# Editing an antibody Fv against an HTH-type transcriptional regulator

Our target is a helix-turn-helix (HTH) type transcriptional regulator from Verrucomicrobiota: MTAPNQPQQLASWEVAMIDSFVRAATLIGLPRSIGEIYGLLYCSPDPLTFDEIEARLGISRGSVSGGLKTLRQLGAVKLQYAPGSRKDHYVPELSMERLVRGFIADQFTPHLESSVERLDAIETELADEPDAARRQHASQRLNTLRTWRRRAEKLLPIVLAVLGGGRALLSKGEDSPANIV

Our starting binder is an antibody Fv: VH: QVQLQESGPGLVKPSETLSLTCTVSGGSVSGYFLSWIRQPPGKGLEWIGYINRNRRTNYNPSLKSRVTISVDTAKNQFSLNLNSVTAADTAVYYCARYSSGSDDDSDEDYYTVVWGQGTPVTVSS VL: DIVMTQSPLSLPVTPGEPASMSCRSSQSVLLPIAAPVYDWYLQKPGQSPQLLIYLDSHRASGVSDRFSGSGSGTNFTLKISRVEAEDVGVYYCMQDFDSIYTFGPGTKVDIK

Predicted complex (target, then binder):
Amino acid sequence: MTAPNQPQQLASWEVAMIDSFVRAATLIGLPRSIGEIYGLLYCSPDPLTFDEIEARLGISRGSVSGGLKTLRQLGAVKLQYAPGSRKDHYVPELSMERLVRGFIADQFTPHLESSVERLDAIETELADEPDAARRQHASQRLNTLRTWRRRAEKLLPIVLAVLGGGRALLSKGEDSPANIV
Amino acid sequence: QVQLQESGPGLVKPSETLSLTCTVSGGSVSGYFLSWIRQPPGKGLEWIGYINRNRRTNYNPSLKSRVTISVDTAKNQFSLNLNSVTAADTAVYYCARYSSGSDDDSDEDYYTVVWGQGTPVTVSS
Amino acid sequence: DIVMTQSPLSLPVTPGEPASMSCRSSQSVLLPIAAPVYDWYLQKPGQSPQLLIYLDSHRASGVSDRFSGSGSGTNFTLKISRVEAEDVGVYYCMQDFDSIYTFGPGTKVDIK
């Protein structure tokens, strides 16, 4: 019985590049494996399969499986058709706008929607405060929070337009405004 | 058909290094994930670490400062060194070999783990 | 700092009936999309562990379709649709997160 081929070693520049994505991933609360997988795909001139990703990175099979699932859900990794093979081939999403949009849609939008309900619940609880001066102060703070929430909602499309490298700005005279999450 | 067998001393003195070797027969160490796991008497399993196909190592954080795993492809073996042992390191030690990938173009991924029989190690004066 | 729990720690069973056990991790997951992955092992009396379920829900080669794994986040379940006498042993879950493996304390399955 013959052993499988040994995987290729990562070059020093590949390691440095991957480390940069690992640092970015951990900064936003994602596991290191997410940065490793995306970074490897970013460095690769060719689409990679699950087995190639596992072999090149040397991380656990569970980390590859979970990381690819996460990256697919965020829209950060895409499948590419490979004729004659049943194995999935993965490529990175390179558009910063689409990367940020995917993260916002998955992580922020549900949180922003639920925050309205939480603020409403706080307002209901505030009705039970017997001290009128404390009620009024708290109501002013609650209104400030509602204003902050509304500003966040209005700023997201602007941030996405900037991250899209000005594509939305260049096309605004033709038809649609910049996409909103 | 692949078999793994642990070997090494059954008794190690405190503060010394525990050295174990896993010998693979009916298969190869090359190109596989190779792992060590231990089980203290009457207790559950504890992962020690692995060495992967590209020689990258990853260790249990609680043991990392004391653990080294290495591969000897010429002897078809891989080894565990655990430094500065104490009575808490008394356990049955298992080696394991992991493989992955499809045998063909099917939709299913195959994952196999072959374990050794385990070797008891006692840390005592 | 990861604490794995399995429930129940002891599970008496009657052959022919279903059984279920769970596994939970204290793994900090700031974003729900980055949850750990789980494997399940069976250690029969006097034997080395054997893989039952990998990557949350895939059965290992040769494992009966009576076994199934499921779950999400940091909470996973192993089910046996119809217990047989040969299913006696300790069932361990194992979390895989960022290439760090952590075993649970085990669920001991015995015939009533």
């Amino acid at each position: 019985m013959t052993a499988p081929n040994q995987p290729q070693q990562l070059a020093s520049w590949e390691v440095a590049m991957i480390d940069s994505f690992v640092r970015a991933a951990t900064l936003i609360g994602l596991p290191r494996s997410i940065g490793e997988i995306y970074g490897l795909l970013y460095c690769s001139p060719d689409p990679l399969t699950f087995d190639e990703i596992e072999a090149r990175l040397g991380i656990s099979r569970g980390s590859v499986s979970g990381g690819l699932k996460t990256l697919r859900q965020l829209g950060a990794v895409k499948l590419q058709y490979a004729p004659g093979s049943r194995k999935d081939h993965y490529v990175p999403e390179l558009s910063m706008e689409r990367l940020v949009r995917g993260f916002i849609a998955d992580q922020f939008t549900p949180h922003l929607e639920s925050s309205v309900e939480r603020l409403d619940a706080i307002e209901t609880e505030l009705a039970d405060e017997p001290d009128a001066a404390r009620r009024q102060h708290a109501s002013q703070r609650l209104n400030t929070l509602r204003t902050w929430r509304r500003r966040a909602e209005k700023l997201l499309p602007i941030v996405l337009a900037v991250l899209g490298g000005g594509r939305a700005l260049l096309s605004k005279g033709e038809d649609s405004p910049a996409n909103i999450v | 058909q692949v078999q793994l067998q642990e070997s090494g001393p059954g008794l190690v003195k405190p503060s010394e290094t525990l050295s174990l070797t896993c010998t693979v027969s009916g298969g190869s160490v090359s190109g596989y994930f190779l792992s060590w796991i231990r089980q203290p008497p009457g207790k559950g399993l504890e992962w020690i670490g692995y060495i992967n196909r590209n020689r990258r190592t990853n260790y249990n954080p609680s043991l990392k400062s004391r653990v080294t795993i290495s591969v000897d492809t010429a002897k078809n073996q891989f080894s565990l060194n655990l430094n500065s042992v104490t009575a808490a390191d008394t356990a049955v030690y298992y080696c394991a070999r992991y493989s992955s990938g499809s045998d063909d173009d099917s939709d299913e991924d195959y994952y196999t783990v072959v374990w050794g029989q385990g070797t008891p190690v006692t840390v005592s004066s | 700092d990861i604490v794995m729990t399995q429930s129940p720690l002891s599970l008496p069973v009657t052959p022919g009936e279903p059984a279920s056990m769970s596994c939970r991790s204290s793994q900090s997951v700031l974003l729900p999309i980055a949850a750990p992955v789980y494997d399940w092992y069976l250690q029969k009396p006097g034997q080395s562990p054997q893989l039952l379920i990998y990557l949350d829900s895939h059965r290992a080669s040769g494992v009966s379709d009576r076994f199934s794994g499921s779950g999400s986040g940091t909470n996973f379940t192993l089910k046996i649709s119809r217990v047989e006498a040969e299913d006696v042993g300790v069932y361990y879950c194992m979390q895989d997160f960022d290439s760090i493996y952590t075993f649970g304390p085990g669920t001991k399955v015995d015939i009533k």

I'll mark the binder's heavy and light chains H: and L:, and leave target residues unprefixed. Numbering runs sequentially along each chain. Every structure here, and every verdict on binding, is computed rather than measured.

The site centres on the target's Gly58–Ser60 loop and its flanking helices. The heavy chain meets Glu36, the stretch from Glu54 to Arg61, and Arg86. The light chain covers Gly29 through Ser33 and the region around Ser60 and Ser63, reaching out to Thr70, Leu74 and Gln107. I'll compare each variant with the working design, meaning the best so far.

## H:D107T

When H:D107T is applied, predicted binding should stay about the same. H:Asp107, in CDR-H3, forms a salt bridge with Arg86, whereas threonine finds no lasting partner. That bridge seems dispensable, but the edit isn't carried forward.

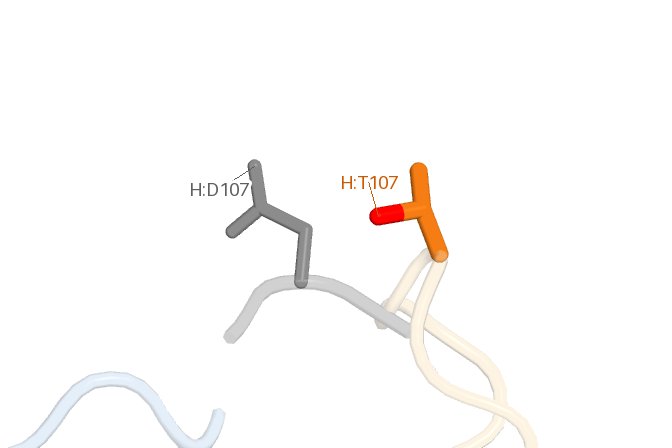
H:D107T, with the old side chain in gray overlaid on the new in orange; target residues, blue in other close-ups, are too distant to draw. The close-ups each come from a single predicted structure, whose polar contacts are dashed; only those that persist from model to model count as bonds in the text.

## H:F33Y, H:G101P and H:Y111D

With these edits in place, the binder appears to underperform the working design in the prediction. H:Tyr33, in CDR-H1, still rests against Glu54 and adds a hydrogen bond to the Ile59 backbone. In CDR-H3, H:Pro101 settles against Asp51, Glu54 and Arg61, where glycine made little contact. But H:Asp111 only grazes Arg61, which the tyrosine leaned on.

Lost packing or a stiffened loop could outweigh the new contacts; I can't separate the effects. We keep none of these edits.

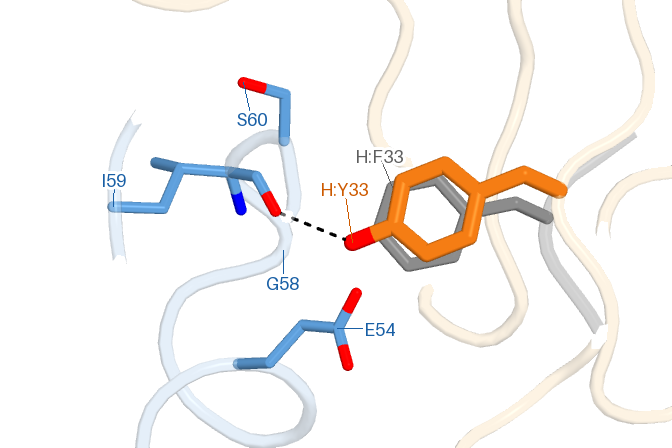
H:F33Y beside target residues Glu54, Gly58, Ile59 and Ser60.

## L:D98M

If I had to sum up the prediction for L:D98M, it'd be "much worse." L:Asp98, in CDR-L3, lies against Pro31 and Arg32, hydrogen-bonding to the backbone of Arg32 and Ser33 and to the Ser33 hydroxyl. Its own backbone bonds to Ser63.

Arg32 and Ser33 begin a helix, where exposed amides typically welcome a carboxylate. Methionine probably can't fill that role, though this variant yields no reliable structure to inspect. Aspartate stays.

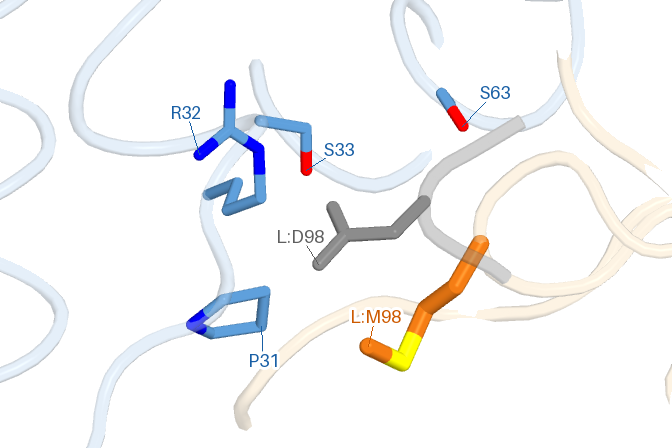
L:D98M with target residues Pro31, Arg32, Ser33 and Ser63.

## H:D109E, H:Y111H and L:D98P

According to the prediction, this variant binds far worse than the working design. Beforehand, H:Asp109 in CDR-H3 has no stable partner, H:Tyr111 lies against Arg61, and L:Asp98 holds the start of that helix. Afterwards, the binder can't be placed with confidence. I suspect the missing L:Asp98 carboxylate, although the heavy-chain edits may contribute. We drop the set.

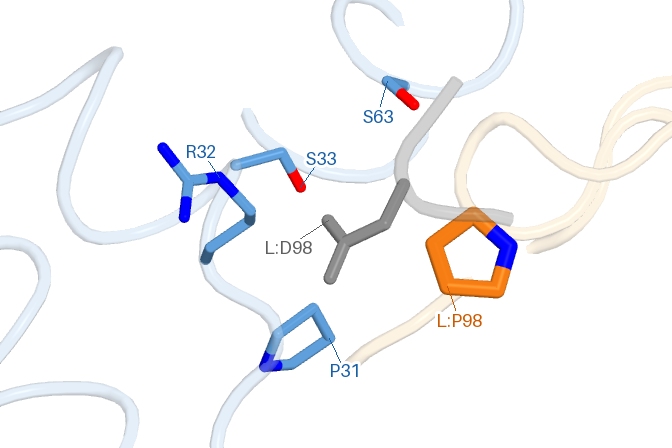
L:D98P alongside the target's Pro31, Arg32, Ser33 and Ser63.

## L:Y101I

Here's what L:Y101I does to this binder: it lowers predicted affinity. L:Tyr101, in CDR-L3, sits against Ser60, while isoleucine makes no consistent contact. H:Tyr50 now touches Ser60, apparently without compensating. I infer that the ring's reach is useful, and we retain it.

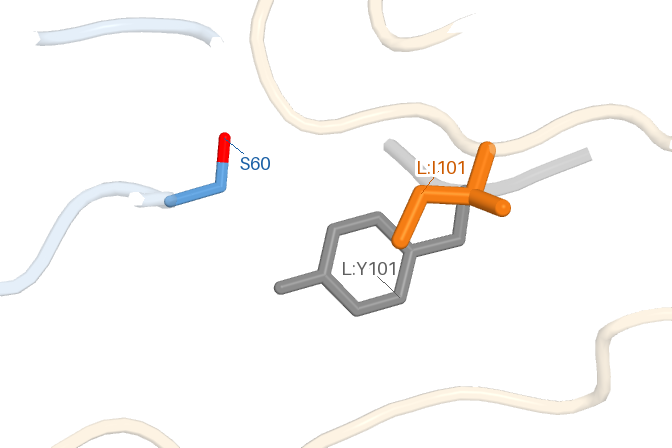
L:Y101I next to target residue Ser60.

## L:D98S

When L:D98S is applied, binding is expected to weaken sharply. Again, no trustworthy pose shows what replaces the bonds to Arg32 and Ser33. Serine can hydrogen-bond, but it is shorter than aspartate and uncharged. Taken with methionine and proline, this suggests the site needs aspartate's charge, reach or both. We're still on the starting design.

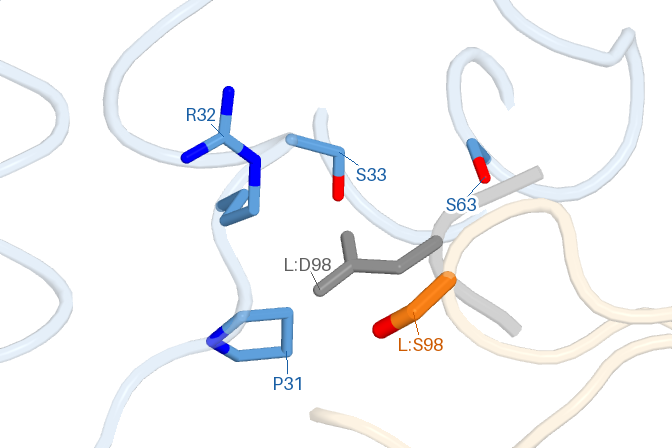
L:D98S among target residues Pro31, Arg32, Ser33 and Ser63.

## L:I33L

With L:I33L in place, the modelled binder appears to match the working design. In CDR-L1, L:Ile33 nestles against Thr70, Leu74 and Gln107; leucine leans on Gln73 instead. The backbone hydrogen bond to Thr70 survives, which may explain the tolerance. We stay with isoleucine.

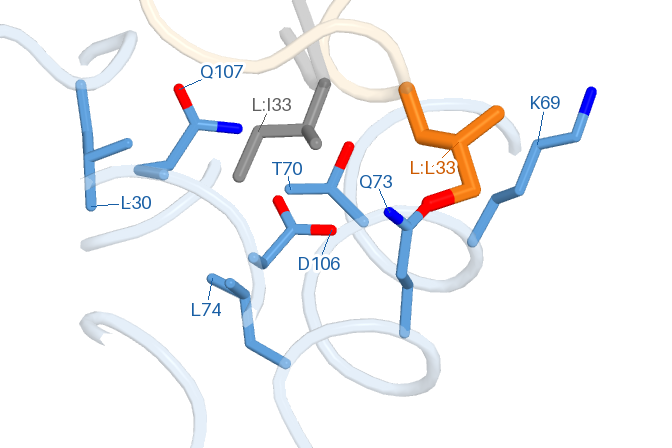
L:I33L with target residues including Thr70, Gln73, Leu74 and Gln107.

## L:A35F, L:P36A and L:V37T

In a word, the prediction for these CDR-L1 edits is "better." L:Ala35 had no regular contact, but L:Phe35 spreads along the helix at Gly66, Lys69, Thr70 and Gln73. L:Ala36, like the proline, stays clear, and L:Thr37 touches Gly62 as valine did. Elsewhere, H:Phe33 gains contact with Ser60, and H:Tyr50 loses its bond to Gly58.

Glycine leaves room on a helix face for a ring, so phenylalanine is a tempting explanation, but it isn't tested alone. All three edits enter the working design.

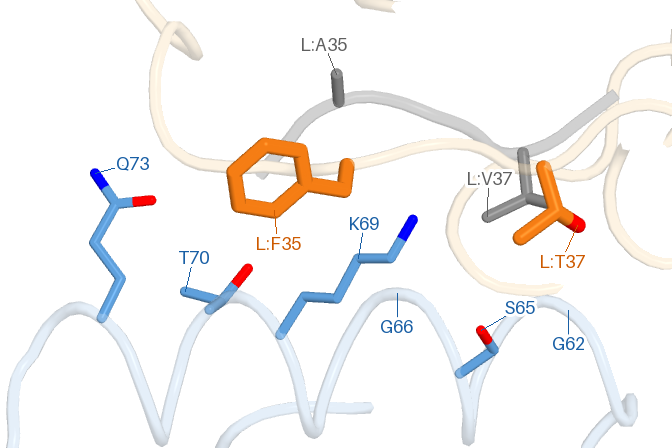
L:A35F and L:V37T with the target's Gly62, Ser65, Gly66, Lys69, Thr70 and Gln73.

## L:S99N

According to the prediction, the L:S99N variant binds better than the working design. L:Ser99, in CDR-L3, hydrogen-bonds with Ser60 and Ser63. Asparagine keeps the bonds to Ser60, holds Ser63 through its own backbone, and adds packing against Ile59, while L:Ile33 slips off Gln107. The longer polar side chain plausibly fills the space more fully. We carry it forward.

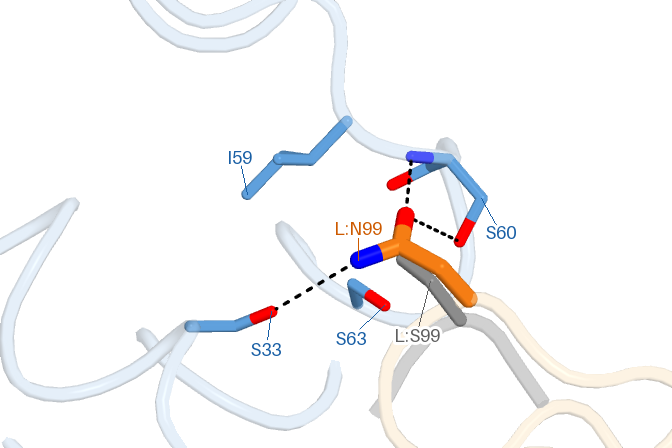
L:S99N with target residues Ser33, Ile59, Ser60 and Ser63.

## H:R53E, H:R56K and H:D103E

Here's what this combination does: it lowers computed affinity. In CDR-H2, H:Arg56 forms a salt bridge with Glu36 and bonds to the Leu57 backbone; lysine merely brushes Glu36. H:Arg53, only loosely engaged in this model, becomes a glutamate resting on Pro7. In CDR-H3, H:Glu103 loses the backbone bond that aspartate made to Lys87. Elsewhere, L:Pro32 picks up Gln107.

Arginine's broad guanidinium may span Glu36 and Leu57 as lysine cannot, but any of the edits could share the blame. We leave them behind.

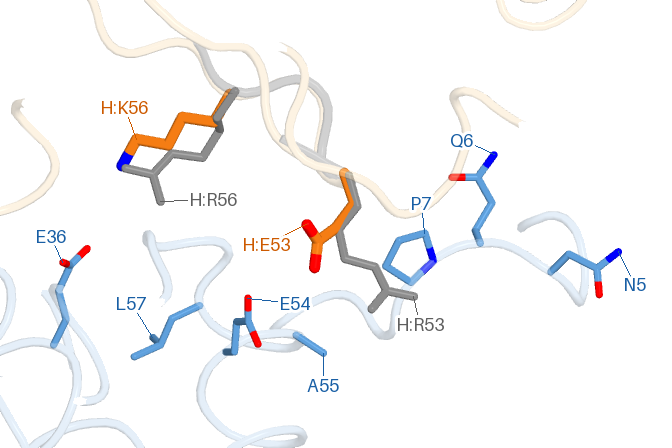
H:R53E and H:R56K with target residues including Pro7, Glu36, Glu54 and Leu57.

## H:N52S, L:F35A and L:T37I

When these edits are applied, predicted binding should hold roughly level. In CDR-H2, H:Ser52 stays against Gly58 but lacks asparagine's hydrogen bond. L:Phe35, modelled here against Pro31, Ile34, Gly66 and Gly67, gives way to an alanine that touches Gly66 and bonds through its backbone to Thr70. L:Ile37 extends threonine's Gly62 contact to Ser65 and Gly66. Among other shifts, H:Arg53 gains a salt bridge with Asp51.

Gains and losses may cancel, and in this company the phenylalanine isn't essential. The working design stands.

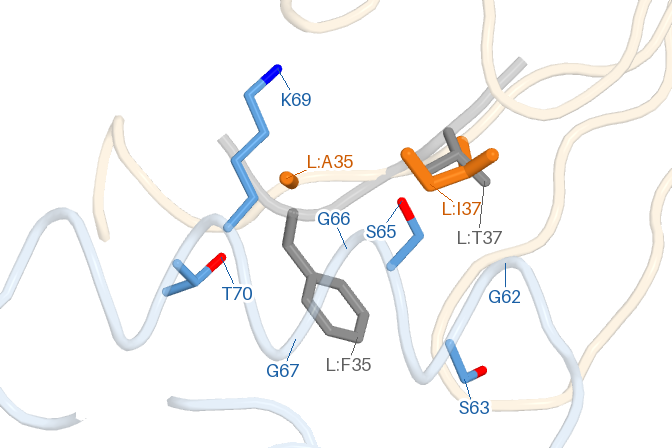
L:F35A and L:T37I with target residues including Gly62, Ser65, Gly66 and Thr70.

## H:N54L

With H:N54L in place, the binder appears to equal the working design in predicted affinity. H:Asn54, in CDR-H2, only skims Ala55 through Gly58 here. Leucine rests on Gly58, and L:Asp98 adds contact with Arg32, but the extra packing seems to buy little. Asparagine remains.

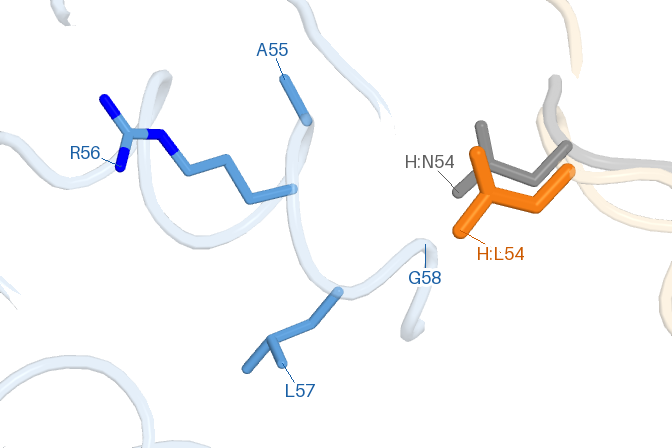
H:N54L beside the target's Ala55, Arg56, Leu57 and Gly58.

## H:N52A

My word for the computed effect of H:N52A is "better." Alanine keeps contact with Gly58 while giving up asparagine's bond to its backbone. Nearby, H:Arg53 gains a salt bridge with Asp51, H:Asn54 bonds to the backbone of the target's Arg56, and H:Arg56 closes onto Gly58. Meanwhile, H:Phe33 leaves Ile59, and L:Asp56 loses a salt bridge with Lys69.

Perhaps a smaller residue lets CDR-H2 settle. Serine accompanied similar shifts without a net gain, though other edits cloud that comparison. We adopt alanine.

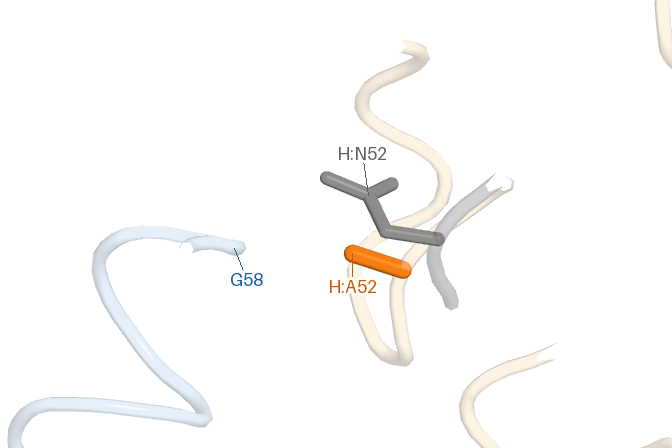
H:N52A next to target residue Gly58.

## H:Y32K, H:R53F and H:R56F

The prediction has this variant binding far worse than the working design. Neither H:Tyr32 nor H:Lys32, in CDR-H1, holds onto the target. H:Phe53 lies against Glu54 and Ala55, and H:Phe56 against Leu57 and Gly58. But the arginines' salt bridges to Asp51 and Glu36 disappear, along with CDR-H2's bonds to the target backbone at Arg56 and Leu57.

New contacts from H:Phe33 and H:Ser100 don't rescue it. Rings are probably poor substitutes for charge beside these acids, though no edit is isolated. We discard them all.

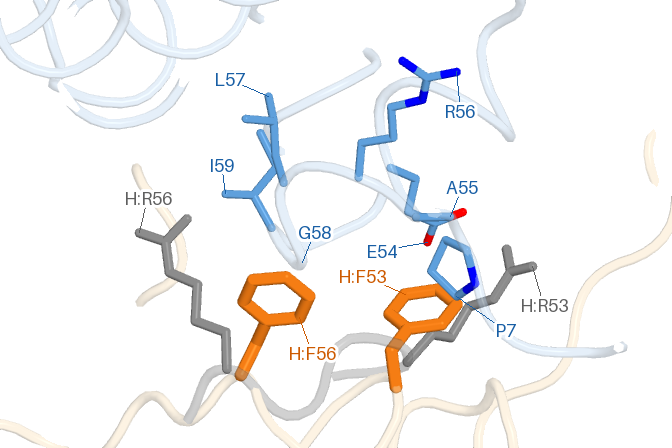
H:R53F and H:R56F with target residues including Glu54, Ala55, Leu57 and Gly58.

## H:Y111L

Here's what H:Y111L does: it leaves predicted affinity about unchanged. Leucine lies against Arg61 as tyrosine does, suggesting that nonpolar bulk suffices here. Elsewhere, H:Tyr32 and L:Pro32 gain packing while L:Ile33 and L:Phe97 lose some. We keep tyrosine.

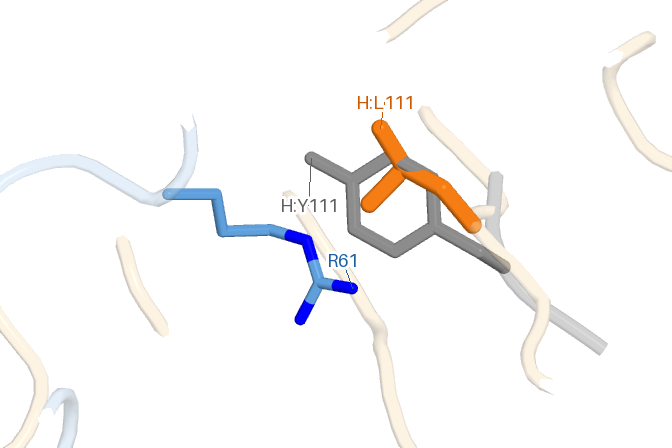
H:Y111L beside target residue Arg61.

## The resulting design

The best design overall carries H:N52A, L:A35F, L:P36A, L:V37T and L:S99N. It is predicted to bind far better than the start, with a confidently modelled interface.

Here is its sequence: VH: QVQLQESGPGLVKPSETLSLTCTVSGGSVSGYFLSWIRQPPGKGLEWIGYIARNRRTNYNPSLKSRVTISVDTAKNQFSLNLNSVTAADTAVYYCARYSSGSDDDSDEDYYTVVWGQGTPVTVSS VL: DIVMTQSPLSLPVTPGEPASMSCRSSQSVLLPIAFATYDWYLQKPGQSPQLLIYLDSHRASGVSDRFSGSGSGTNFTLKISRVEAEDVGVYYCMQDFDNIYTFGPGTKVDIK

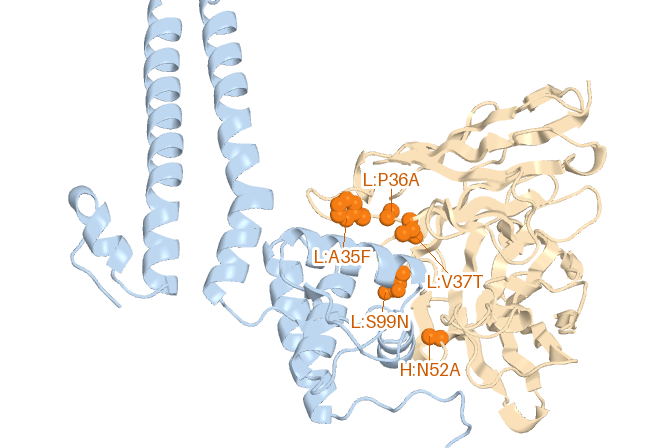
The whole complex, with the target pale blue, the binder pale orange and side chains that differ from the start as orange spheres.

## What this target wants

The predictions favor a polar anchor in CDR-L3: L:Asp98 at the Arg32–Ser33 helix start, L:Asn99 beside Ile59, Ser60 and Ser63, and L:Tyr101 reaching Ser60. In CDR-H2, they favor a small H:Ala52 against Gly58 and, judging from combined edits, H:Arg53 and H:Arg56 facing Asp51 and Glu36.

The packing positions look more forgiving. Leucine can replace L:Ile33 or H:Tyr111, and although L:Phe35, L:Ala36 and L:Thr37 are favored together, none is shown to be essential.

Above all, the predictions argue against replacing L:Asp98. They also discourage trading L:Tyr101 for isoleucine or stripping out those CDR-H2 arginines, even when new contacts appear in return.